# Side chains at the interface of a minibinder and a fibronectin-binding protein

The target was a fibronectin-binding protein from Breoghania sp. L-A4.

Target sequence: MAAALAVALLPAAASGTLPGAPAGAAMAIPGTPATTAGGLVLAARDIRWLEGEYSVDGRNPNGTPYRGRVFITVRGDDVYFRWEIGRDVYRGEGGFVGNVLVIDWGQADPVTYVVNTDGTLNGTWSKGLASERLIPR

Starting binder: MKKLSEEEFLKKLKEIEEEFAKEFEEKGVNAMFQIDVDEEKNILIGIIWMKKGKRRKAVALDQTSSPEDWEKAKEEIKKYIEE

Structure prediction before any mutation:
């Protein structure tokens, strides 16, 4: 089914602002940053810093809040999520498209995150009707 | 680099959606166009998510994307559809 921009943007139902994302028409590009000229290859690259535990502070599509935690692991350019929300466990996988982290968690639509300079992540899911903020622990 | 206005950016994204809508439907591609906001830079970002079965692909554009970025995004969409 071709997803209409109007549906994905939810022009009738979604009145809020979605979290921001980085510049560029980027496909998921391997995270191979060239940070120093000393011949050093930084294998930690930009995305290894992402690994760890985060507190989750979210809002469901119906507006009710939820809280939990998520464990993020990185293998090369691949990113893996394990959410613990109450007694529920969810798993996801994905990677960066530019500076936007896109995570497929098995539902029709992904969760997307914009990374802030302080290391927090602003996530959006359910076509913009839901959100979650990830705060590094 | 020239920054598109929010209105111009959303219009260009809608043009991409309209350009590919028939092919998405004909090829059974589940496509979603989502707007994210980079609050620190105060810009909109468009995510084009495409999925057919277990194959999935995302393409991103924002208000600072160059003409080359827009063309590359369309090329990636075409590649996905033609797989």
């Amino acid at each position: 089914m071709a997803a209409a921009l109007a549906v994905a943007l939810l022009p009738a139902a979604a009145s809020g602002t979605l979290p921001g994302a980085p510049a560029g028409a980027a496909m998921a590009i391997p995270g191979t940053p060239a940070t120093t000229a000393g011949g050093l290859v930084l294998a930690a690259r930009d995305i290894r810093w992402l690994e760890g535990e985060y507190s989750v502070d979210g809002r469901n599509p119906n507006g009710t809040p939820y809280r939990g935690r998520v464990f993020i692991t990185v293998r090369g350019d691949d990113v893996y999520f394990r959410w613990e929300i109450g007694r529920d466990v969810y798993r996801g996988e994905g990677g960066f498209v530019g500076n936007v982290l896109v995570i497929d968690w098995g539902q029709a639509d992904p969760v997307t995150y914009v990374v802030n300079t302080d290391g927090t992540l602003n996530g959006t899911w359910s076509k913009g009707l839901a959100s979650e903020r990830l705060i590094p622990r | 680099m020239k920054k598109l206005s929010e209105e111009e950016f959303l219009k260009k994204l809608k043009e991409i959606e309209e350009e590919f809508a028939k092919e998405f439907e004909e090829k059974g591609v589940n496509a979603m166009f989502q707007i994210d906001v980079d609050e620190e830079k105060n810009i909109l970002i468009g995510i084009i998510w495409m999925k057919k079965g277990k194959r999935r692909k995302a393409v991103a554009l924002d208000q600072t994307s160059s003409p080359e970025d827009w063309e590359k995004a369309k090329e990636e969409i075409k590649k996905y559809i033609e797989e």

All structures and changes in binding described here were predicted computationally, and none was confirmed by measurement.

## The second helix and third strand

The affinity conferred by the binder swap D69E was predicted to roughly equal that of the reference, the best design so far and here the starting one. Neither acid made steady target contact from this second-helix position. The pose shifted and binder Q34 settled against target T124, but the swap was not kept.

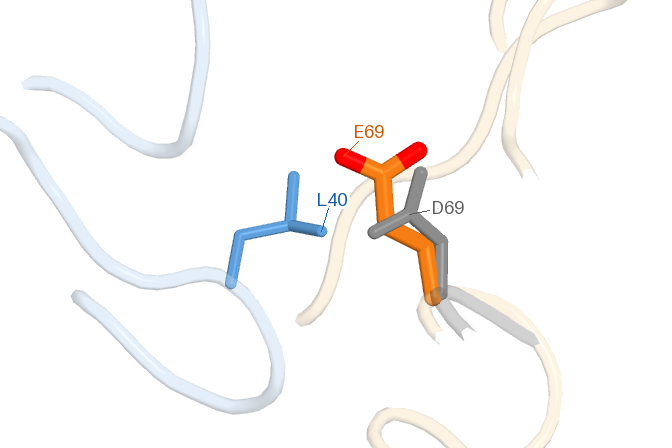
D69E near target L40, with the old binder overlaid on the new pose; in close-ups, old side chains are gray, new ones orange and target residues blue. Only one of the repeated predictions is pictured each time, with dashes for its possible hydrogen bonds; the text goes by what most predictions agree on, which may be fewer bonds.

L61T/S65E was predicted to make the binder far inferior to the reference. Neither L61 in the third strand nor S65 in a loop had made steady target contact. The variant had no reliable pose, and lost contacts could not explain the result.

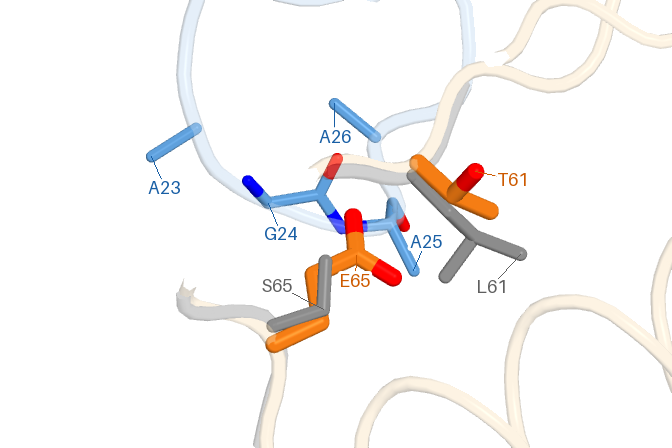
L61T/S65E overlaid on the earlier pose, near target A23 to A26.

## Across the binder's strands

Under D36V/W49L/A58M, one swap in each strand, predicted affinity fell sharply. In a different pose, V36 lost the aspartate's hydrogen bond to target T112. L49 only grazed target P110, whereas tryptophan had covered V102, D104 and P110. M58 reached target V97 as well as V102, but this apparently did not compensate.

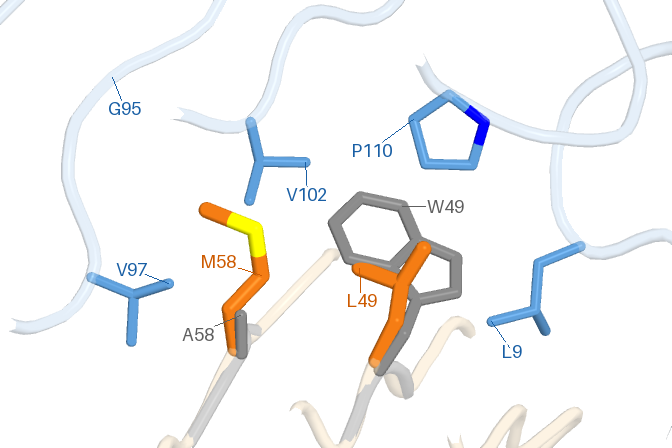
W49L and A58M near target V97, V102 and P110, with the old binder overlaid on the new pose.

The A31G/M32F/E40K variant was predicted to associate far less readily than the reference, and its pose was uncertain. A31 had no steady contact, M32 had rested on target D109 and P110, and the loop residue E40 had hydrogen-bonded to target T117. Glycine may have loosened the first strand, or lysine disrupted the loop's bonds; the effects were inseparable.

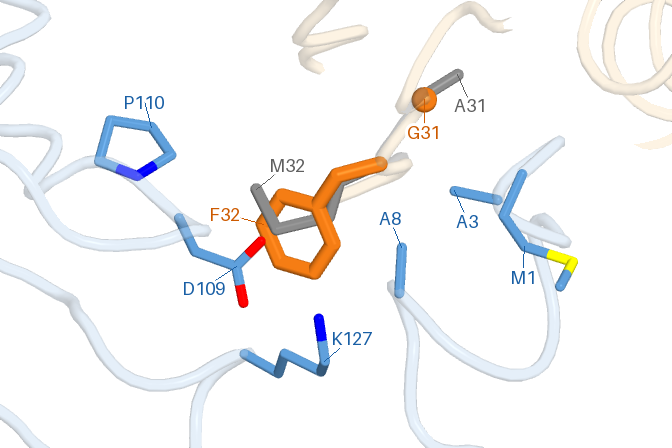
A31G and M32F overlaid on the earlier pose, near target D109, P110 and K127.

The predicted affinity conferred by A31Y/Q34D/W49I trailed the reference by a wide margin, with no dependable pose. Beyond enlarging the noncontacting A31, these swaps replaced the glutamine bonded to target T112 and the aromatic ring over target P110. Either loss could have mattered.

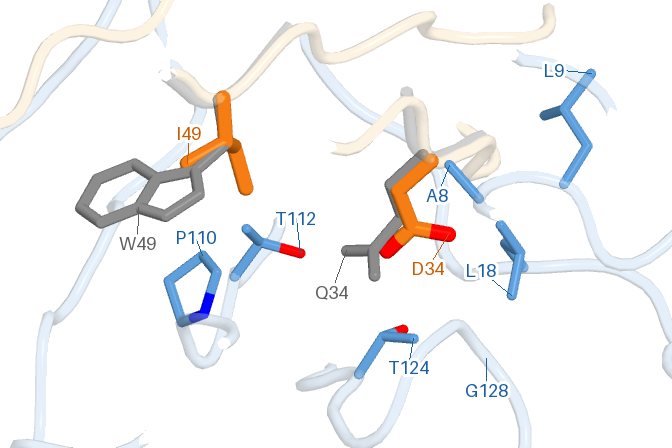
Q34D and W49I overlaid on the earlier pose, near target P110, T112 and T124.

D62G alone made the binder far inferior in predicted binding and left its placement unresolved. D62 had no steady target contact, so the cause may have been indirect, such as glycine making the third strand more flexible.

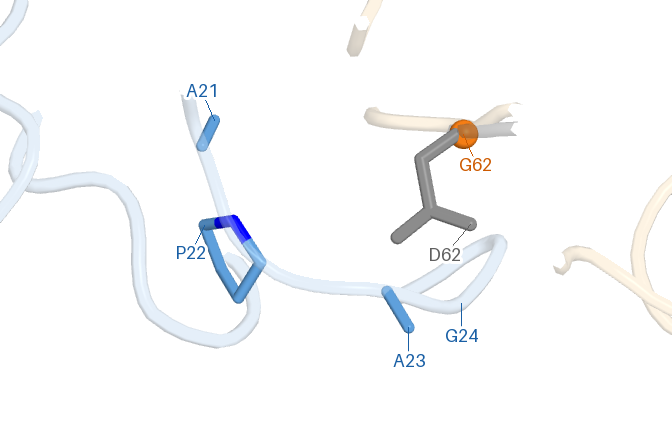
D62G overlaid on the earlier pose, near target A21 to G24.

Under D36E/A60S, computed affinity declined. In a different pose, E36 kept the hydrogen bond to target T112, added bonding to T124 and lay against V114. S60 bonded to the backbone of target V97, replacing alanine's nonpolar contact. Polar groups must shed water to bind, which may explain why added hydrogen bonds brought no gain.

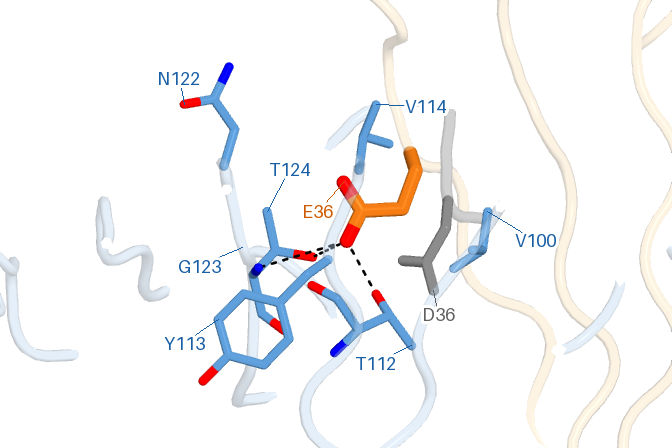
D36E beside target T112, V114 and T124.

The I35S/D69L variant was expected to associate far less readily than the reference, and no pose could be trusted. Neither original residue had steadily touched the target. Isoleucine favors strands, so losing it may have weakened the binder's fold, although D69L could also have contributed.

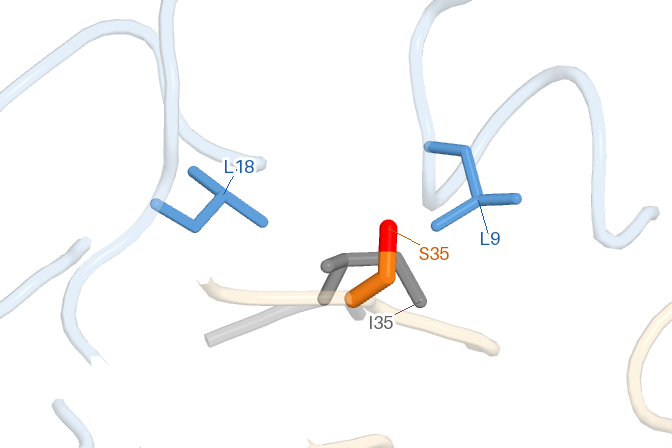
I35S overlaid on the earlier pose, near target L9 and L18.

## The central strands and their surroundings

The affinity conferred by I47V was predicted to exceed that of the reference. Isoleucine in the second strand had contacted target V100; valine touched both V100 and T112. As the pose shifted, binder Q34 bonded to the backbone of target T124, and binder D36 met target V114. Removing one carbon probably let the surfaces settle together. This variant became the reference.

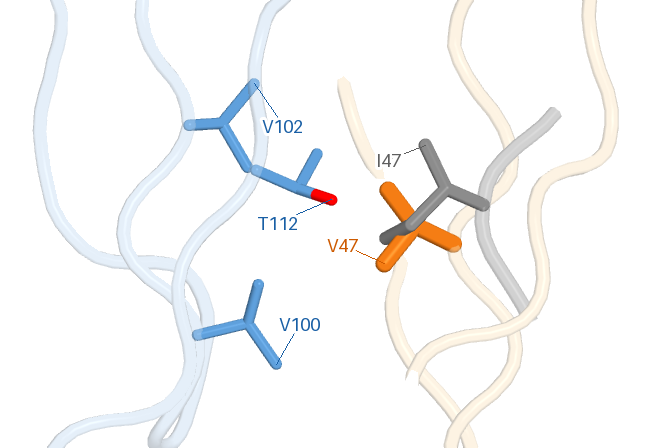
I47V beside target V100, V102 and T112.

K14A/Q34N/K57Q left the binder far inferior to this reference in predicted binding. Positions 14 and 57 lacked steady contacts before and after. In a shifted pose, N34 hydrogen-bonded to target T112, T124 and the G128 backbone, but lost glutamine's packing and backbone bond at T124. The shorter amide may have fitted poorly, though removing the lysines was not tested separately.

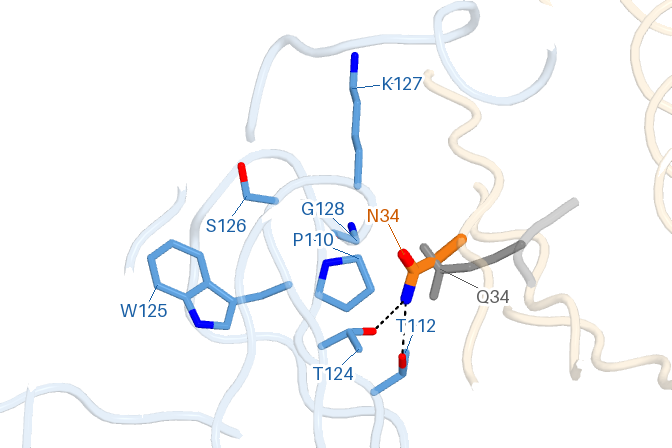
Q34N beside target T112, T124 and G128.

Under D69E, now added to the I47V design, predicted affinity hardly moved. Aspartate had brushed target L40, and glutamate brushed target G24 in a different pose. Such marginal contacts apparently mattered little, and D69 stayed.

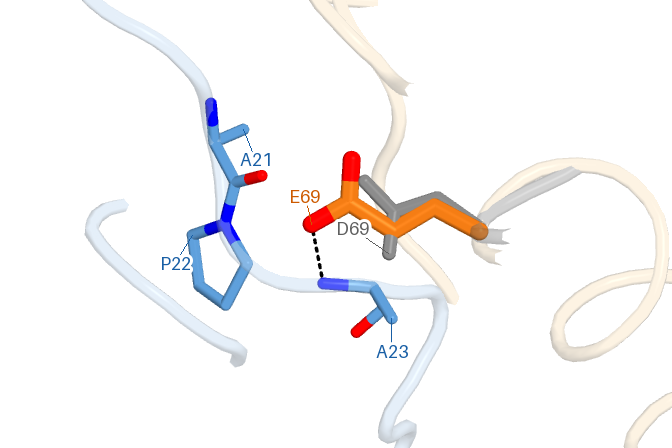
D69E near target A21 to A23, with the old binder overlaid on the new pose.

The A58E variant was predicted to associate far less readily than the reference and had no convincing pose. Alanine had sat against target V102. A larger, charged side chain was probably difficult to accommodate on that hydrophobic surface.

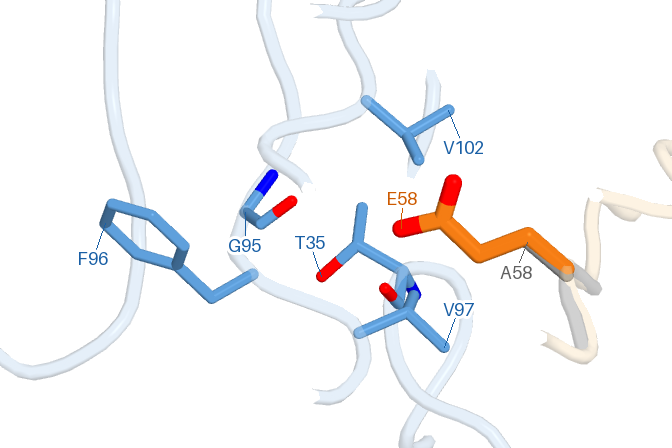
A58E overlaid on the earlier pose, near target V97 and V102.

## The first strand and first helix

The computed affinity conferred by Q34Y/I35L/A58G fell far short of the reference, with the pose left in doubt. Q34 had bonded to target T112 and T124, I35 had skimmed T124, and A58 had supplied a methyl group against target V102. The variant disturbed all these sites together.

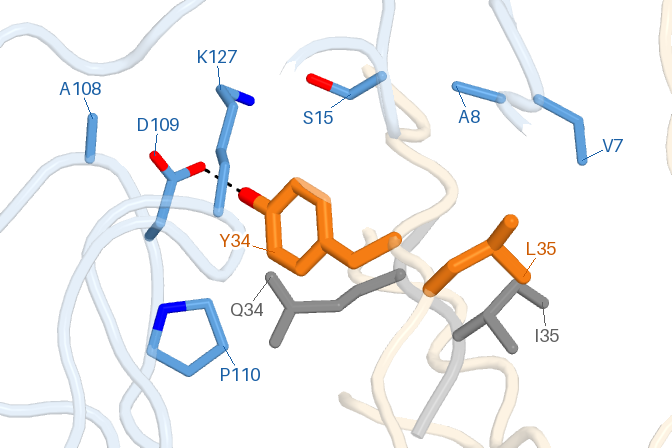
Q34Y and I35L near target D109, P110 and K127.

Q34Y by itself also made the binder far inferior in predicted binding. In a different pose, tyrosine bonded to target D109 and lay against P110 and K127, abandoning T112 and T124. This swap was thus sufficient for a large loss, suggesting that glutamine's length and amide together suited the threonines.

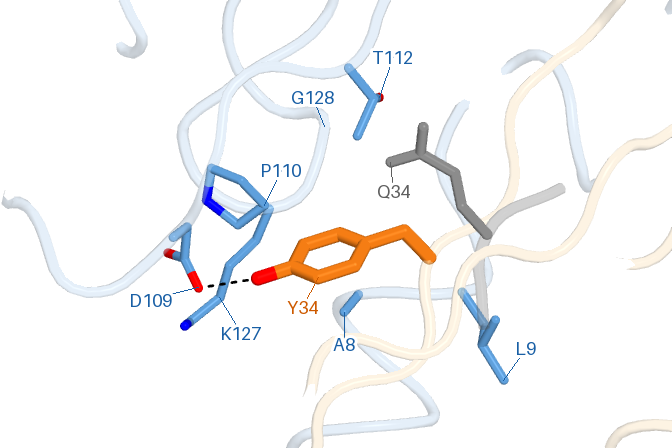
Q34Y beside target D109, P110, T112 and K127.

Under A21I, predicted affinity stayed about level despite a shift in pose. Neither side chain made steady target contact from the first helix, so the extra hydrophobic surface presumably went unused. The I47V design remained the reference.

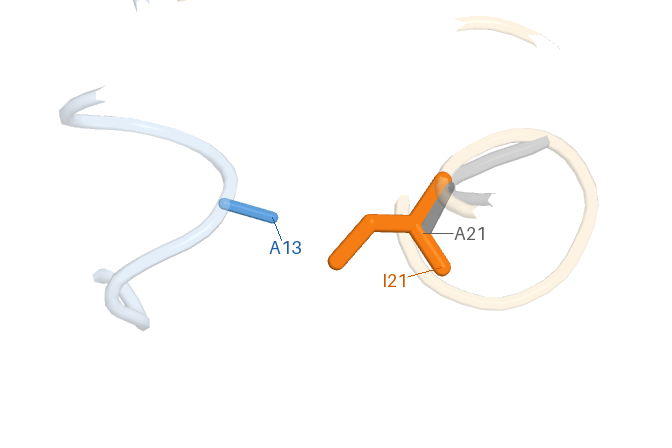
A21I near target A13, with the old binder overlaid on the new pose.

## The hydrophobic face and its polar borders

The M32V/W49F/A60V variant was predicted to associate more readily than the reference and replaced it. In a different pose, V32 retained methionine's contacts with target D109 and P110. F49 preserved tryptophan's coverage of target V102, D104 and P110, though not M27. V60 extended alanine's contact with target V97 to V100. Fuller hydrophobic packing was a plausible cause, but no swap was isolated.

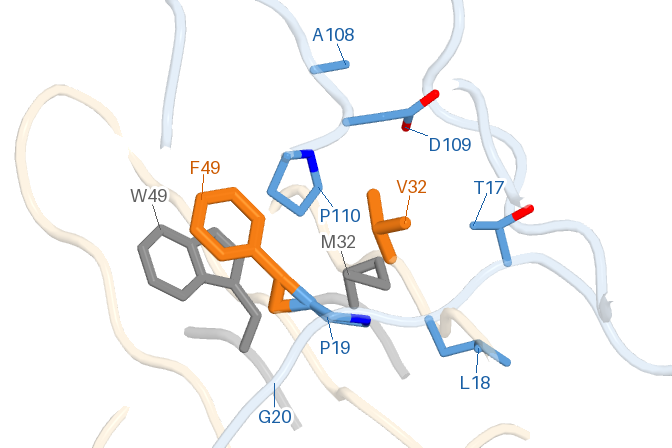
M32V and W49F near target A108, D109 and P110.

The affinity conferred by V60K was predicted to lie far below that of the new reference. The pose changed, and lysine contacted target T117 instead of V97 and V100. As the earlier serine had hinted, this valine patch seemed to prefer a nonpolar partner.

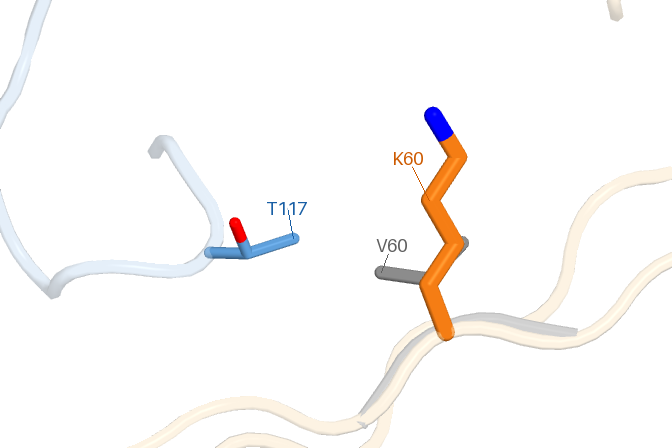
V60K near target T117, with the old binder overlaid on the new pose.

D36Q/E83Q made the binder superior to the reference in predicted binding, and both swaps were carried forward. In a shifted pose, Q36 kept aspartate's hydrogen bond to target T112 and contact with V114, exchanged the T124 bond for one to the N122 backbone, and also touched Y113. Unlike a carboxylate, an amide can donate hydrogen bonds and carries no charge to bury. Terminal position 83 had no steady contact either way, making D36Q the likelier, though unproven, contributor.

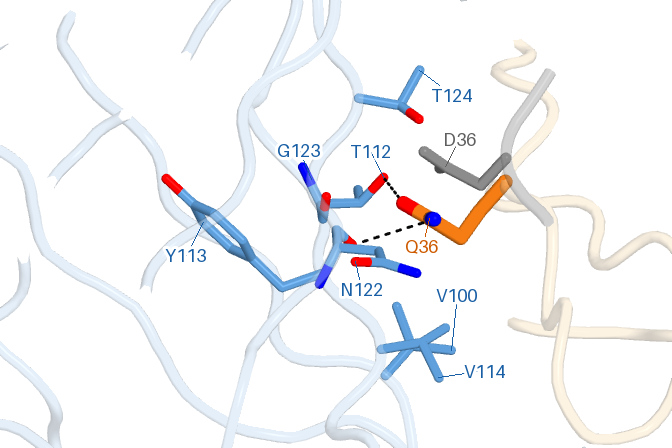
D36Q beside target T112, Y113, V114 and N122.

Under K51L/A58I, expected affinity dropped steeply. Leucine in the second strand lost lysine's salt bridge to target D104, while I58 touched target V97 as well as V102. The pose shifted: binder Q36 gained hydrogen bonds, but binder V32 left target P110, binder Q34 lost backbone bonds to P110 and T124, and binder E40 approached the like-charged target D118. Both the missing bridge and added bulk may have contributed.

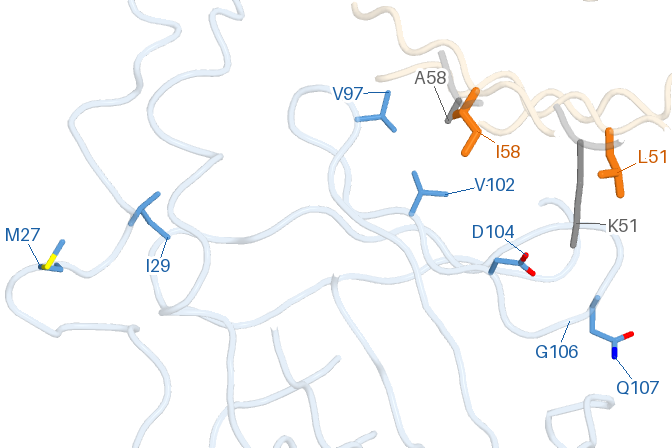
K51L and A58I near target V97, V102 and D104.

## The complete interface

The best design carried M32V, D36Q, I47V, W49F, A60V and E83Q. It was predicted to bind far better than the starting binder, with a confidently modelled interface.

Final binder: MKKLSEEEFLKKLKEIEEEFAKEFEEKGVNAVFQIQVDEEKNILIGVIFMKKGKRRKAVVLDQTSSPEDWEKAKEEIKKYIEQ

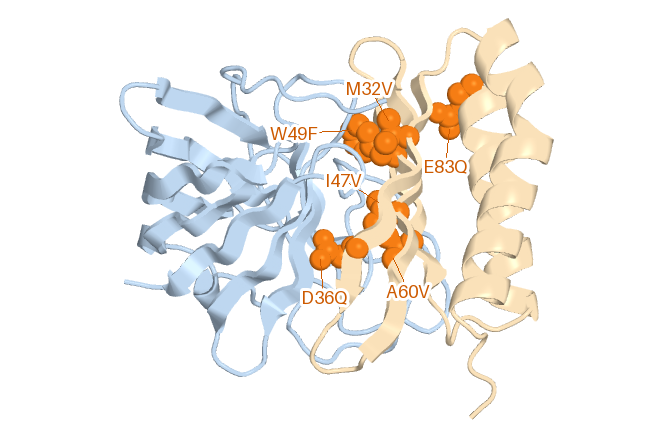
The final complex, with the target pale blue, the binder pale orange and side chains differing from the start as orange spheres.

The predictions favored compact nonpolar side chains against the target's strands: binder I45, A58 and V60 over target V97, V100 and V102, binder V47 against target T112, and binder V32 against target D109 and P110. Position 49 appeared to need an aromatic ring spanning target V102, D104 and P110, although its aliphatic replacements were tried only in combination.

Around this core, the models favored glutamines at binder positions 34 and 36, bonding to target T112 and nearby backbone. Binder K51 and R56 supplied positive charge to target D104, with R56 also reaching E93. Binder D38 rested on target V114 and binder E40 bonded to target T117, although none of these charged positions was tested alone.

The clearest swaps to avoid, by prediction, were glutamate at 58, lysine at 60, tyrosine at 34 and glycine at 62. Every variant that replaced A58 fared much worse, and additional contacts were no guarantee of a better predicted fit.